Side-chain swaps in a minibinder against a Microcoleus LprI family protein

The starting design was an 89-residue minibinder that laid its first and third helices against a largely helical target, a lysozyme inhibitor LprI family protein from an unclassified Microcoleus. All structures and binding effects described here were computed, not measured in a laboratory.

Target sequence: MNYMQLRKVLYNVGFSVLAVISFNQIAIAINYNTFSGFLTAQQPNCSKPITDRELRICSQLHYDRENSKLNRVYNQLQQQLPNNRKQQLIESQKLWIAFRDAHCDFRRSRVAGGTADPIIYYGCLAQLTKLRASELTGYTQNQIPVPISPNLEIPDRKLNQIYQQLMGKIEPKYQDKLRLVHRAWIPFRDANCEFESSQAGTSREFCRVRMTEQQGDRLTELGEMFF

Starting binder: DARMKRRFKAGLKDMAPPVEEDWLRRNGLDPDDADDDDNQDAFADAFFDALASGSSSPSSPLSDEQIDLYRRLLREAFGDDFDDWLRSQ

Backbone model:
């Protein structure tokens, strides 16, 4: 909310801003003590969730933990890089987030609105976030395999075949979501491979081969699972 | 039948927790080896076997209540295909 929107809300409420702020502070303080005790009592044993509510909470906590790990290694990597490479990493990470969110939104789509929906969504986010943290850790350690002669033609053709077959099998209401996955993946692939190929001993072609095979595997799994 | 097992294991991957240190200890494994590929495979197999059998044991990663929970979630995700598979076990 920008400053002009905030001023407009305050004037529309008149002089009740002080009463609202005081009430919110009292309600926050009372709710914080009760809410804090409630949150502590509500936090499940995530080794042994037994209800769908507990599993949903544990799935979100699992994602939060993986996201925190990713943020730590991202900050570590950023601090190691010269400024031009920092900008490449920033761009790669923004596009990775868009890809992750689109992919997991597609993956949950057949159970949308059901009990399994948030559980599958957070599980998908956690898994992709864990993979990304592992990739960034490899960058901090300069542990990236280098092929002598990468060949993109076969994996690129295979991915296109998998994508078109999946598009032809899914119901039209899911096709838009799959298009969003592909539209998010392409710029992520390109930005990530631009970043990765700046490290010694790597190539853009090898990076594109690896990422294209990974995406082919993900779409193949979706086809087996959902359709 | 092997295809259906792969399918349900893939769906379970979205819902199952990571390999637990407690399960590793209960099965005589090093709790620091949660990321070991063999331990991850063993955990996934034990998890799926508990769902297939419908009962827990001291070495199982799941209690009876958890088996019921994950069965309900897989039934939501896969419908009659999952119920048919369960009946065949």

On binder helix 1, Arg7 and Ala10 sat against the target's C-terminal end, Asp14 formed a salt bridge with target Arg107, and Met15 covered target Ile119 and Ile120. On helix 3, Gln66 and Leu69 lay along the target's Lys48 to Leu55 stretch, while Leu73 and Glu76 met target Thr115 and Ala116.

Round 1 made the swaps D22N and Q66N, which were predicted to be strongly deleterious. Binder position 22 lost its acid and a faint contact with target Lys48. The shorter Asn66 still hydrogen-bonded to the backbone of target Pro49 but no longer reached Ile50, and the binder shifted.

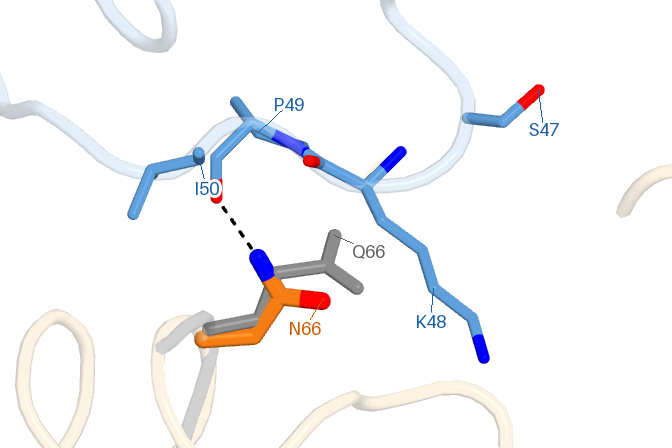
Q66N near target Ser47, Lys48, Pro49 and Ile50, with the old side chain gray, the new one orange and target residues blue. The close-ups each come from a single predicted structure, whose polar contacts are dashed; a bond that most other predictions lack is treated as absent in the text.

Round 2 tried M15D and E20M on helix 1, and the modelled interface deteriorated sharply. The binder could no longer be placed reliably. Its Glu20 had only grazed target Ser47 and Lys48, so the likelier cause was putting a charge where Met15 had covered the target's hydrophobic isoleucines.

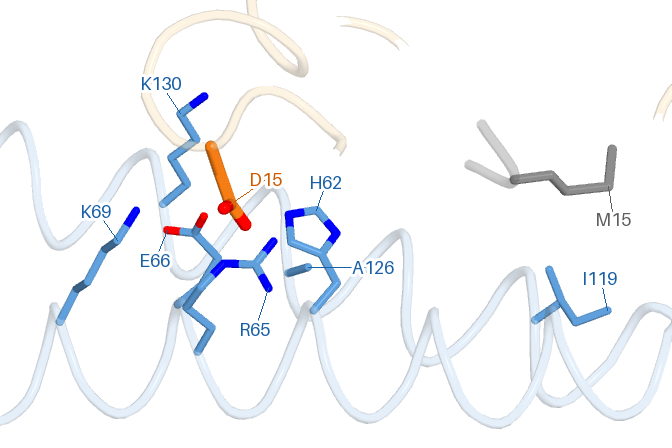
M15D overlaid on the earlier pose, with target residues including His62, Glu66 and Ile119.

Round 3, L69F with E76Y, was predicted to diminish binding greatly. Binder Phe69 lost the leucine's contact with target Ile50. Tyr76 still touched target Thr115 and Ala116, but without the glutamate's hydrogen bonds to their backbone. Either aromatic ring could have been responsible.

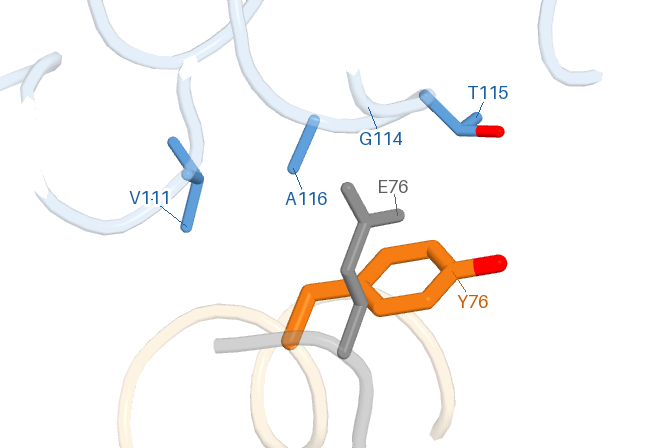
E76Y beside target Val111, Gly114, Thr115 and Ala116.

Round 4 tried M15L and S59D, and the modelled interface improved. Binder Leu15 covered target Ile119 and Ile120 as methionine had, and binder Pro18 gained contact with target Leu55. Position 59, in a binder loop, had no lasting contact before or after. The less flexible leucine may have suited the hydrophobic patch better, though neither swap was tested alone. Both were carried forward as the working design.

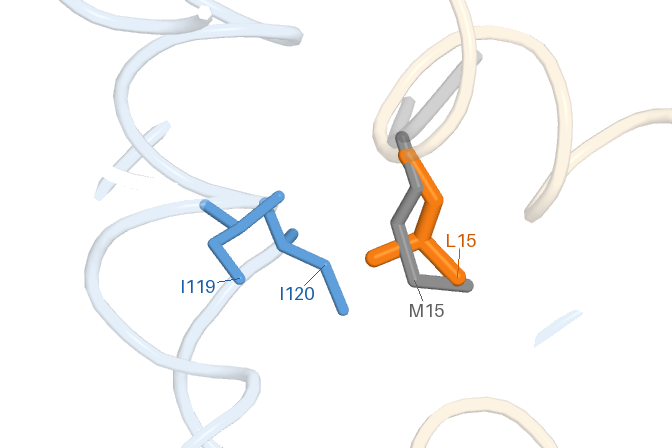
M15L beside target Ile119 and Ile120.

Round 5 introduced P31R and Q66H, giving what was expected to be a much weaker binder. Pro31, in a binder loop, had brushed target Lys130, and Gln66 had engaged target Pro49 and Ile50. Neither replacement kept a stable contact, and the binder moved, perhaps because helix 3 had lost a foothold.

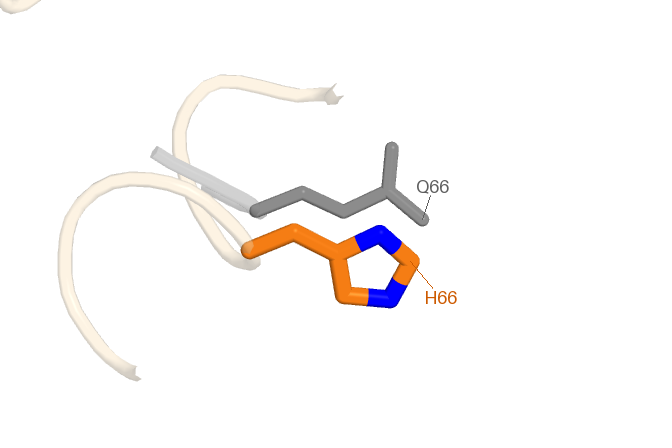
Q66H, with the earlier binder overlaid on the variant's pose.

Round 6 combined R3Y and P18L on helix 1 and was predicted to boost binding. Binder Tyr3 kept the arginine's hydrogen bond to the backbone of target Phe227 and also rested against that residue and Glu224. Leu18 touched target Cys58 and His62, where proline had touched Leu55 and Cys58. The aromatic surface could have helped, as could removing a proline from a helix. Both swaps joined the working design.

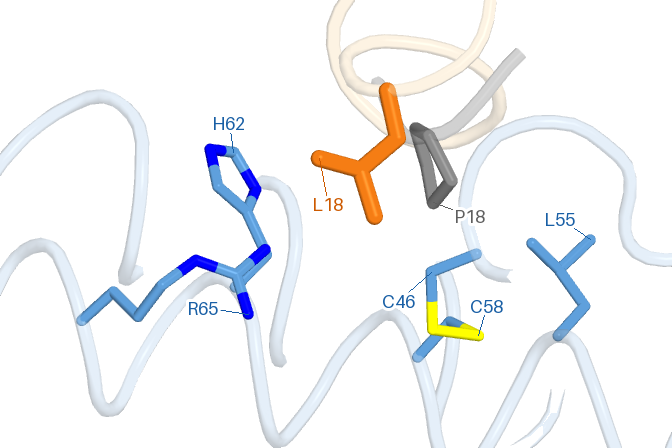
P18L among target Cys46, Leu55, Cys58, His62 and Arg65.

Round 7, A10T with D14E, was predicted to be neutral and was not kept. Binder Thr10 stayed against target Glu221 and Met225, though its backbone hydrogen bond to Arg107 disappeared. The longer Glu14 moved from target Ile120 to Gly123 while preserving the Arg107 salt bridge, suggesting that either acid could serve.

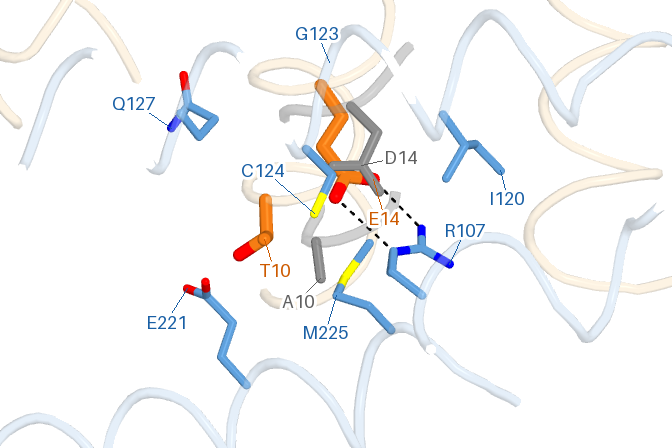
D14E and A10T with target residues including Arg107, Gly123, Glu221 and Met225.

In round 8, A10S and Q66M left the modelled interface about as good as before, and the working design stood. Binder Ser10 reproduced the alanine's contacts. Met66 lay against target Lys48 and Pro49, giving up Ile50 and the Pro49 hydrogen bond. That bond therefore seemed dispensable, and a long, flexible side chain may have mattered more.

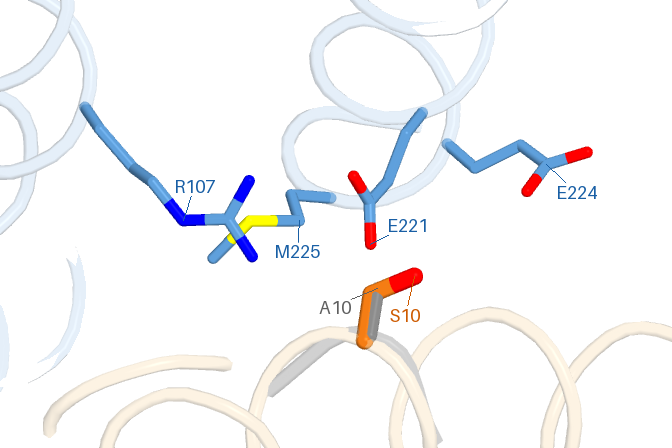
A10S near target Arg107, Glu221, Glu224 and Met225.

Round 9 paired L15N with L69W and was predicted to be highly deleterious. No dependable binding arrangement emerged. Plausibly, polar Asn15 suited the target's isoleucines poorly, while tryptophan was too bulky for the leucine's place among target Ile50, Thr51, Asp52 and Leu55.

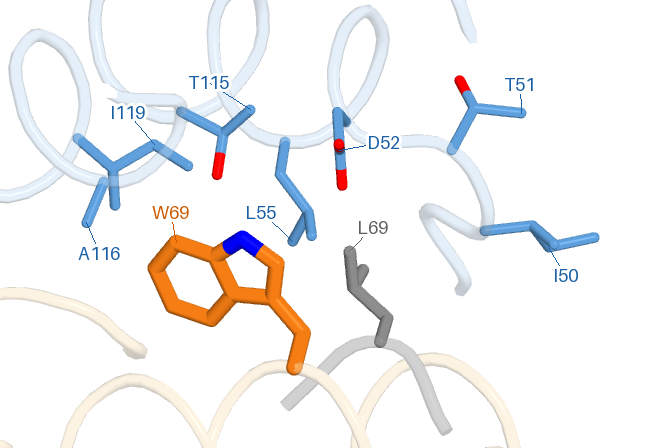
L69W with target residues including Ile50, Thr51, Asp52 and Leu55.

Round 10's swaps, R7Q and L73Y, were predicted to diminish binding. Binder Gln7 kept a hydrogen bond to the backbone of target Met225 but lost the arginine's hold on Glu224 and Phe227. Tyr73 retained the leucine's contacts, reached target Leu55 and hydrogen-bonded to Asp52. Those gains apparently did not offset losses along helix 1, which also loosened around target Arg107.

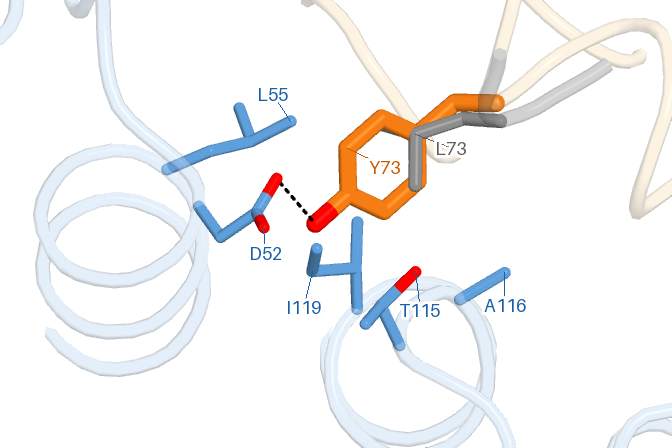
L73Y among target Asp52, Leu55, Thr115, Ala116 and Ile119.

With L18E and D35F in round 11, the modelled interface deteriorated. Binder Glu18 traded target Cys58 for Cys46 and gained a salt bridge to Arg65. In a binder loop, Phe35 gave up the aspartate's salt bridge to target Lys130 and only skimmed Leu131. The cost may have come from that lost pairing or from making position 18 polar.

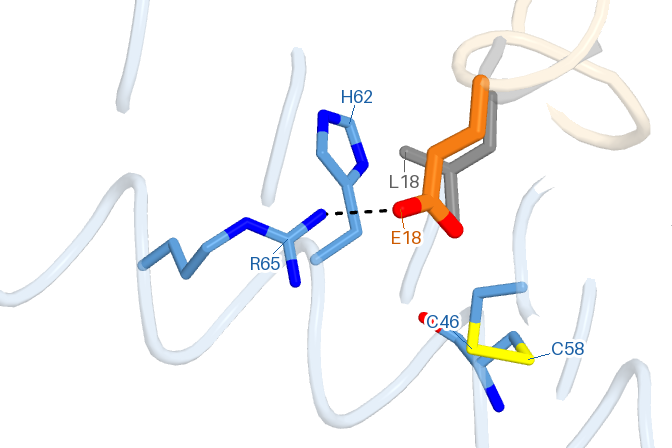
L18E near target Cys46, Cys58, His62 and Arg65.

Round 12 brought A10G and L15V, and the variant was expected to be a far weaker binder. It docked differently, with Gly10 just reaching target Thr115, and Val15 leaving the isoleucine patch for faint contact with target Val111 and Ala116. Glycine and valine both favor helices less than the residues they replaced, and both are smaller, which may explain the move.

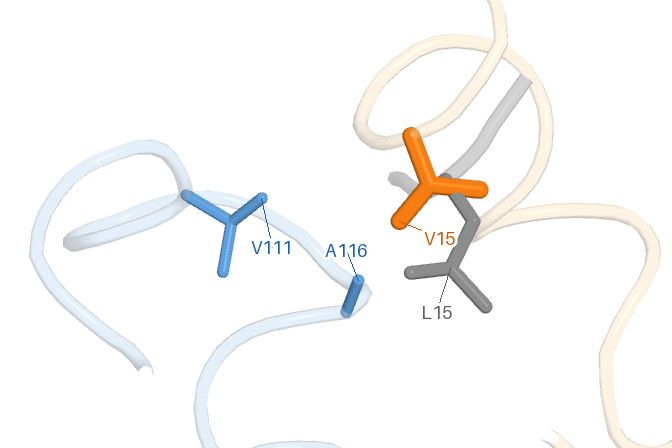
L15V near target Val111 and Ala116, with the earlier binder overlaid on the variant's pose.

In round 13, R7L and E76H were predicted to be strongly deleterious. Binder Leu7 touched target Glu224 and Met225, but its side chain could not hydrogen-bond to their backbone, and binder Tyr3 lost its contacts too. His76 kept the bond to the backbone of target Ala116 but not Thr115. Both helices thus lost polar contacts that probably helped position them.

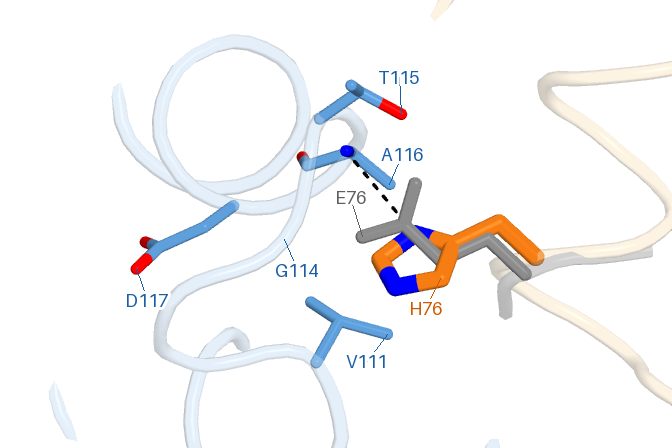
E76H beside target Val111, Gly114, Thr115, Ala116 and Asp117.

Round 14 tested R7E and L18F, and the modelled interface deteriorated severely. Binder Glu7 lost the arginine's hydrogen bonds and sat against target Glu224, where like charges presumably repelled, while binder Tyr3 again came away. Phe18 left target His62 and spread over Pro49, Leu55, Cys58 and Ser59, without rescuing the pair.

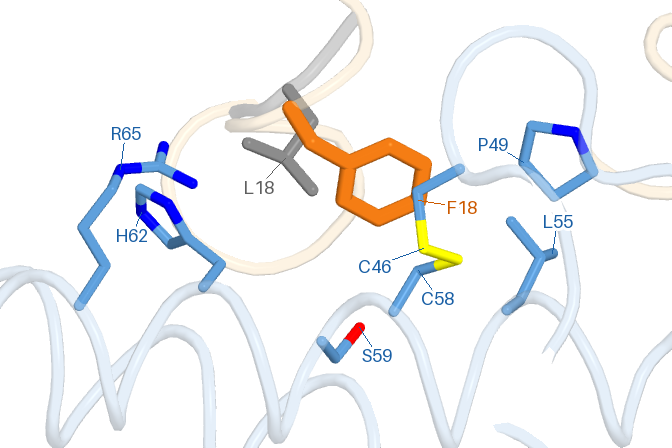
L18F with target residues including Pro49, Leu55, Cys58 and His62.

Round 15 put R7E with L69T and was predicted to diminish binding steeply. Binder Glu7 again touched only target Glu224. Thr69 gained a hydrogen bond to the backbone of target Ile50 but gave up Thr51, Asp52 and Leu55. The repeated result cast suspicion on R7E, although the smaller threonine could also have contributed.

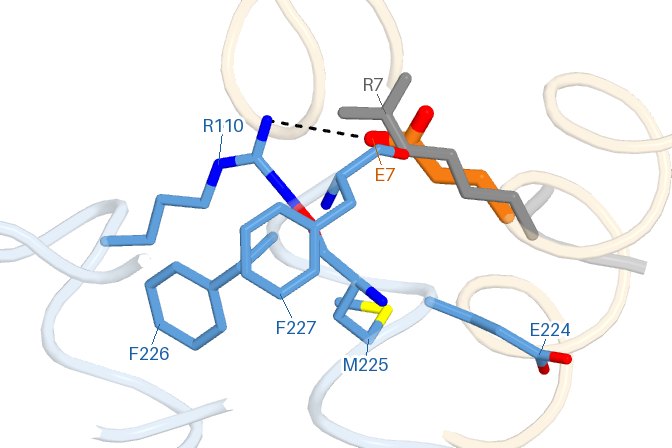
R7E near target Arg110 and Glu224 through Phe227.

Round 16, Y70I with E76V, produced what was expected to be a much weaker binder. On helix 3, Ile70 lost the tyrosine's contact with target Leu55. Val76 touched only target Val111, abandoning the backbone of Thr115 and Ala116, to which a nonpolar side chain cannot hydrogen-bond. Either loss may have mattered.

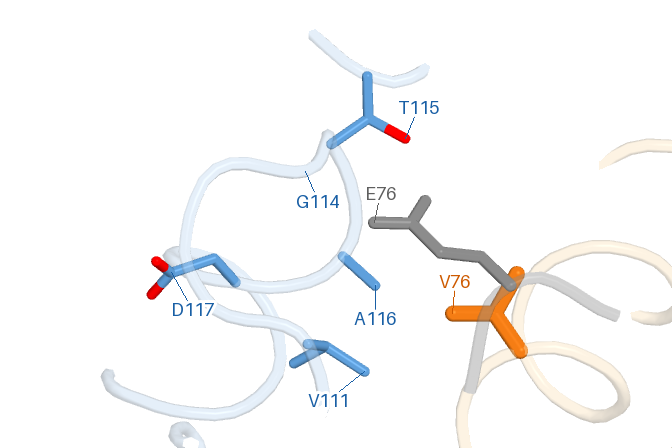
E76V beside target Val111 and Gly114 through Asp117.

Round 17 made E65S and E76D, which were predicted to be neutral and were not adopted. Binder Ser65, on helix 3, still touched target Ile50, and Asp76 preserved the hydrogen bonds to the backbone of target Thr115 and Ala116. A target helix begins there, and exposed backbone amides at helix starts attract carboxylates, which would explain why aspartate was tolerated while the tyrosine, histidine and valine variants fared badly.

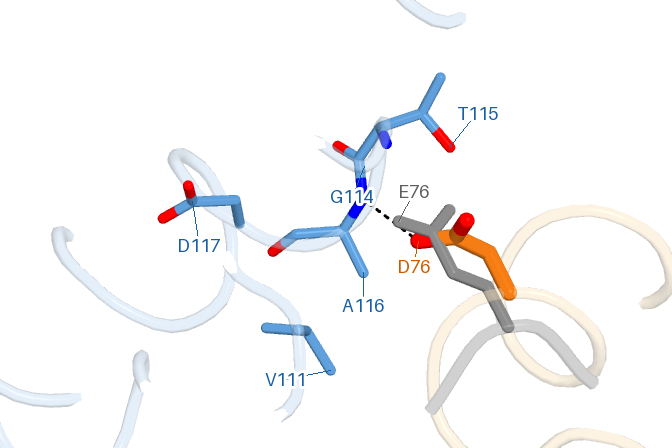
E76D beside target Val111 and Gly114 through Asp117.

The best design overall was the working design from round 6, carrying R3Y, M15L, P18L and S59D. Its interface was confidently modelled, and it was expected to be a much stronger binder than the start.

Final binder: DAYMKRRFKAGLKDLAPLVEEDWLRRNGLDPDDADDDDNQDAFADAFFDALASGSSSPDSPLSDEQIDLYRRLLREAFGDDFDDWLRSQ

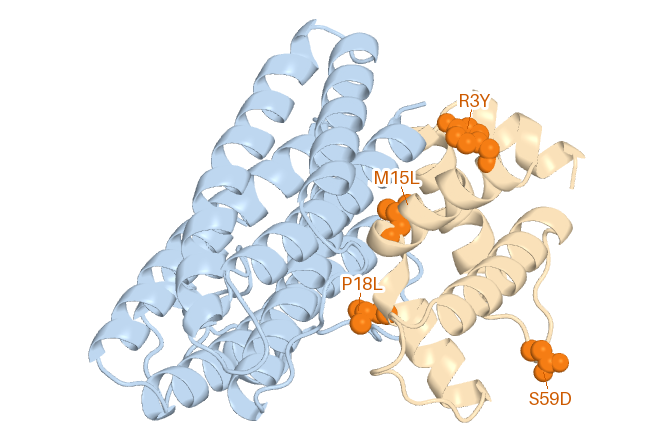
The final complex, with the target pale blue, the binder pale orange and side chains that differ from the start as orange spheres.

Since swaps always came in pairs, preferences at single positions remain inferences. On binder helix 1, the predictions favored leucine at 15 over target Ile119 and Ile120, arginine at 7 bonding to the target's C-terminal backbone, and Tyr3 together with Leu18. Position 10 accepted alanine, serine or threonine, and position 14 either acid facing target Arg107. On helix 3, they favored a carboxylate at 76 for the backbone of target Thr115 and Ala116, leucine at 69 and 73, and a long, flexible glutamine or methionine at 66. Keeping binder Tyr70 and Asp35 also looked prudent. The predictions argued against polar residues or valine at 15, glycine at 10, aromatics or threonine at 69, and giving up either the arginine at 7 or the acid at 76.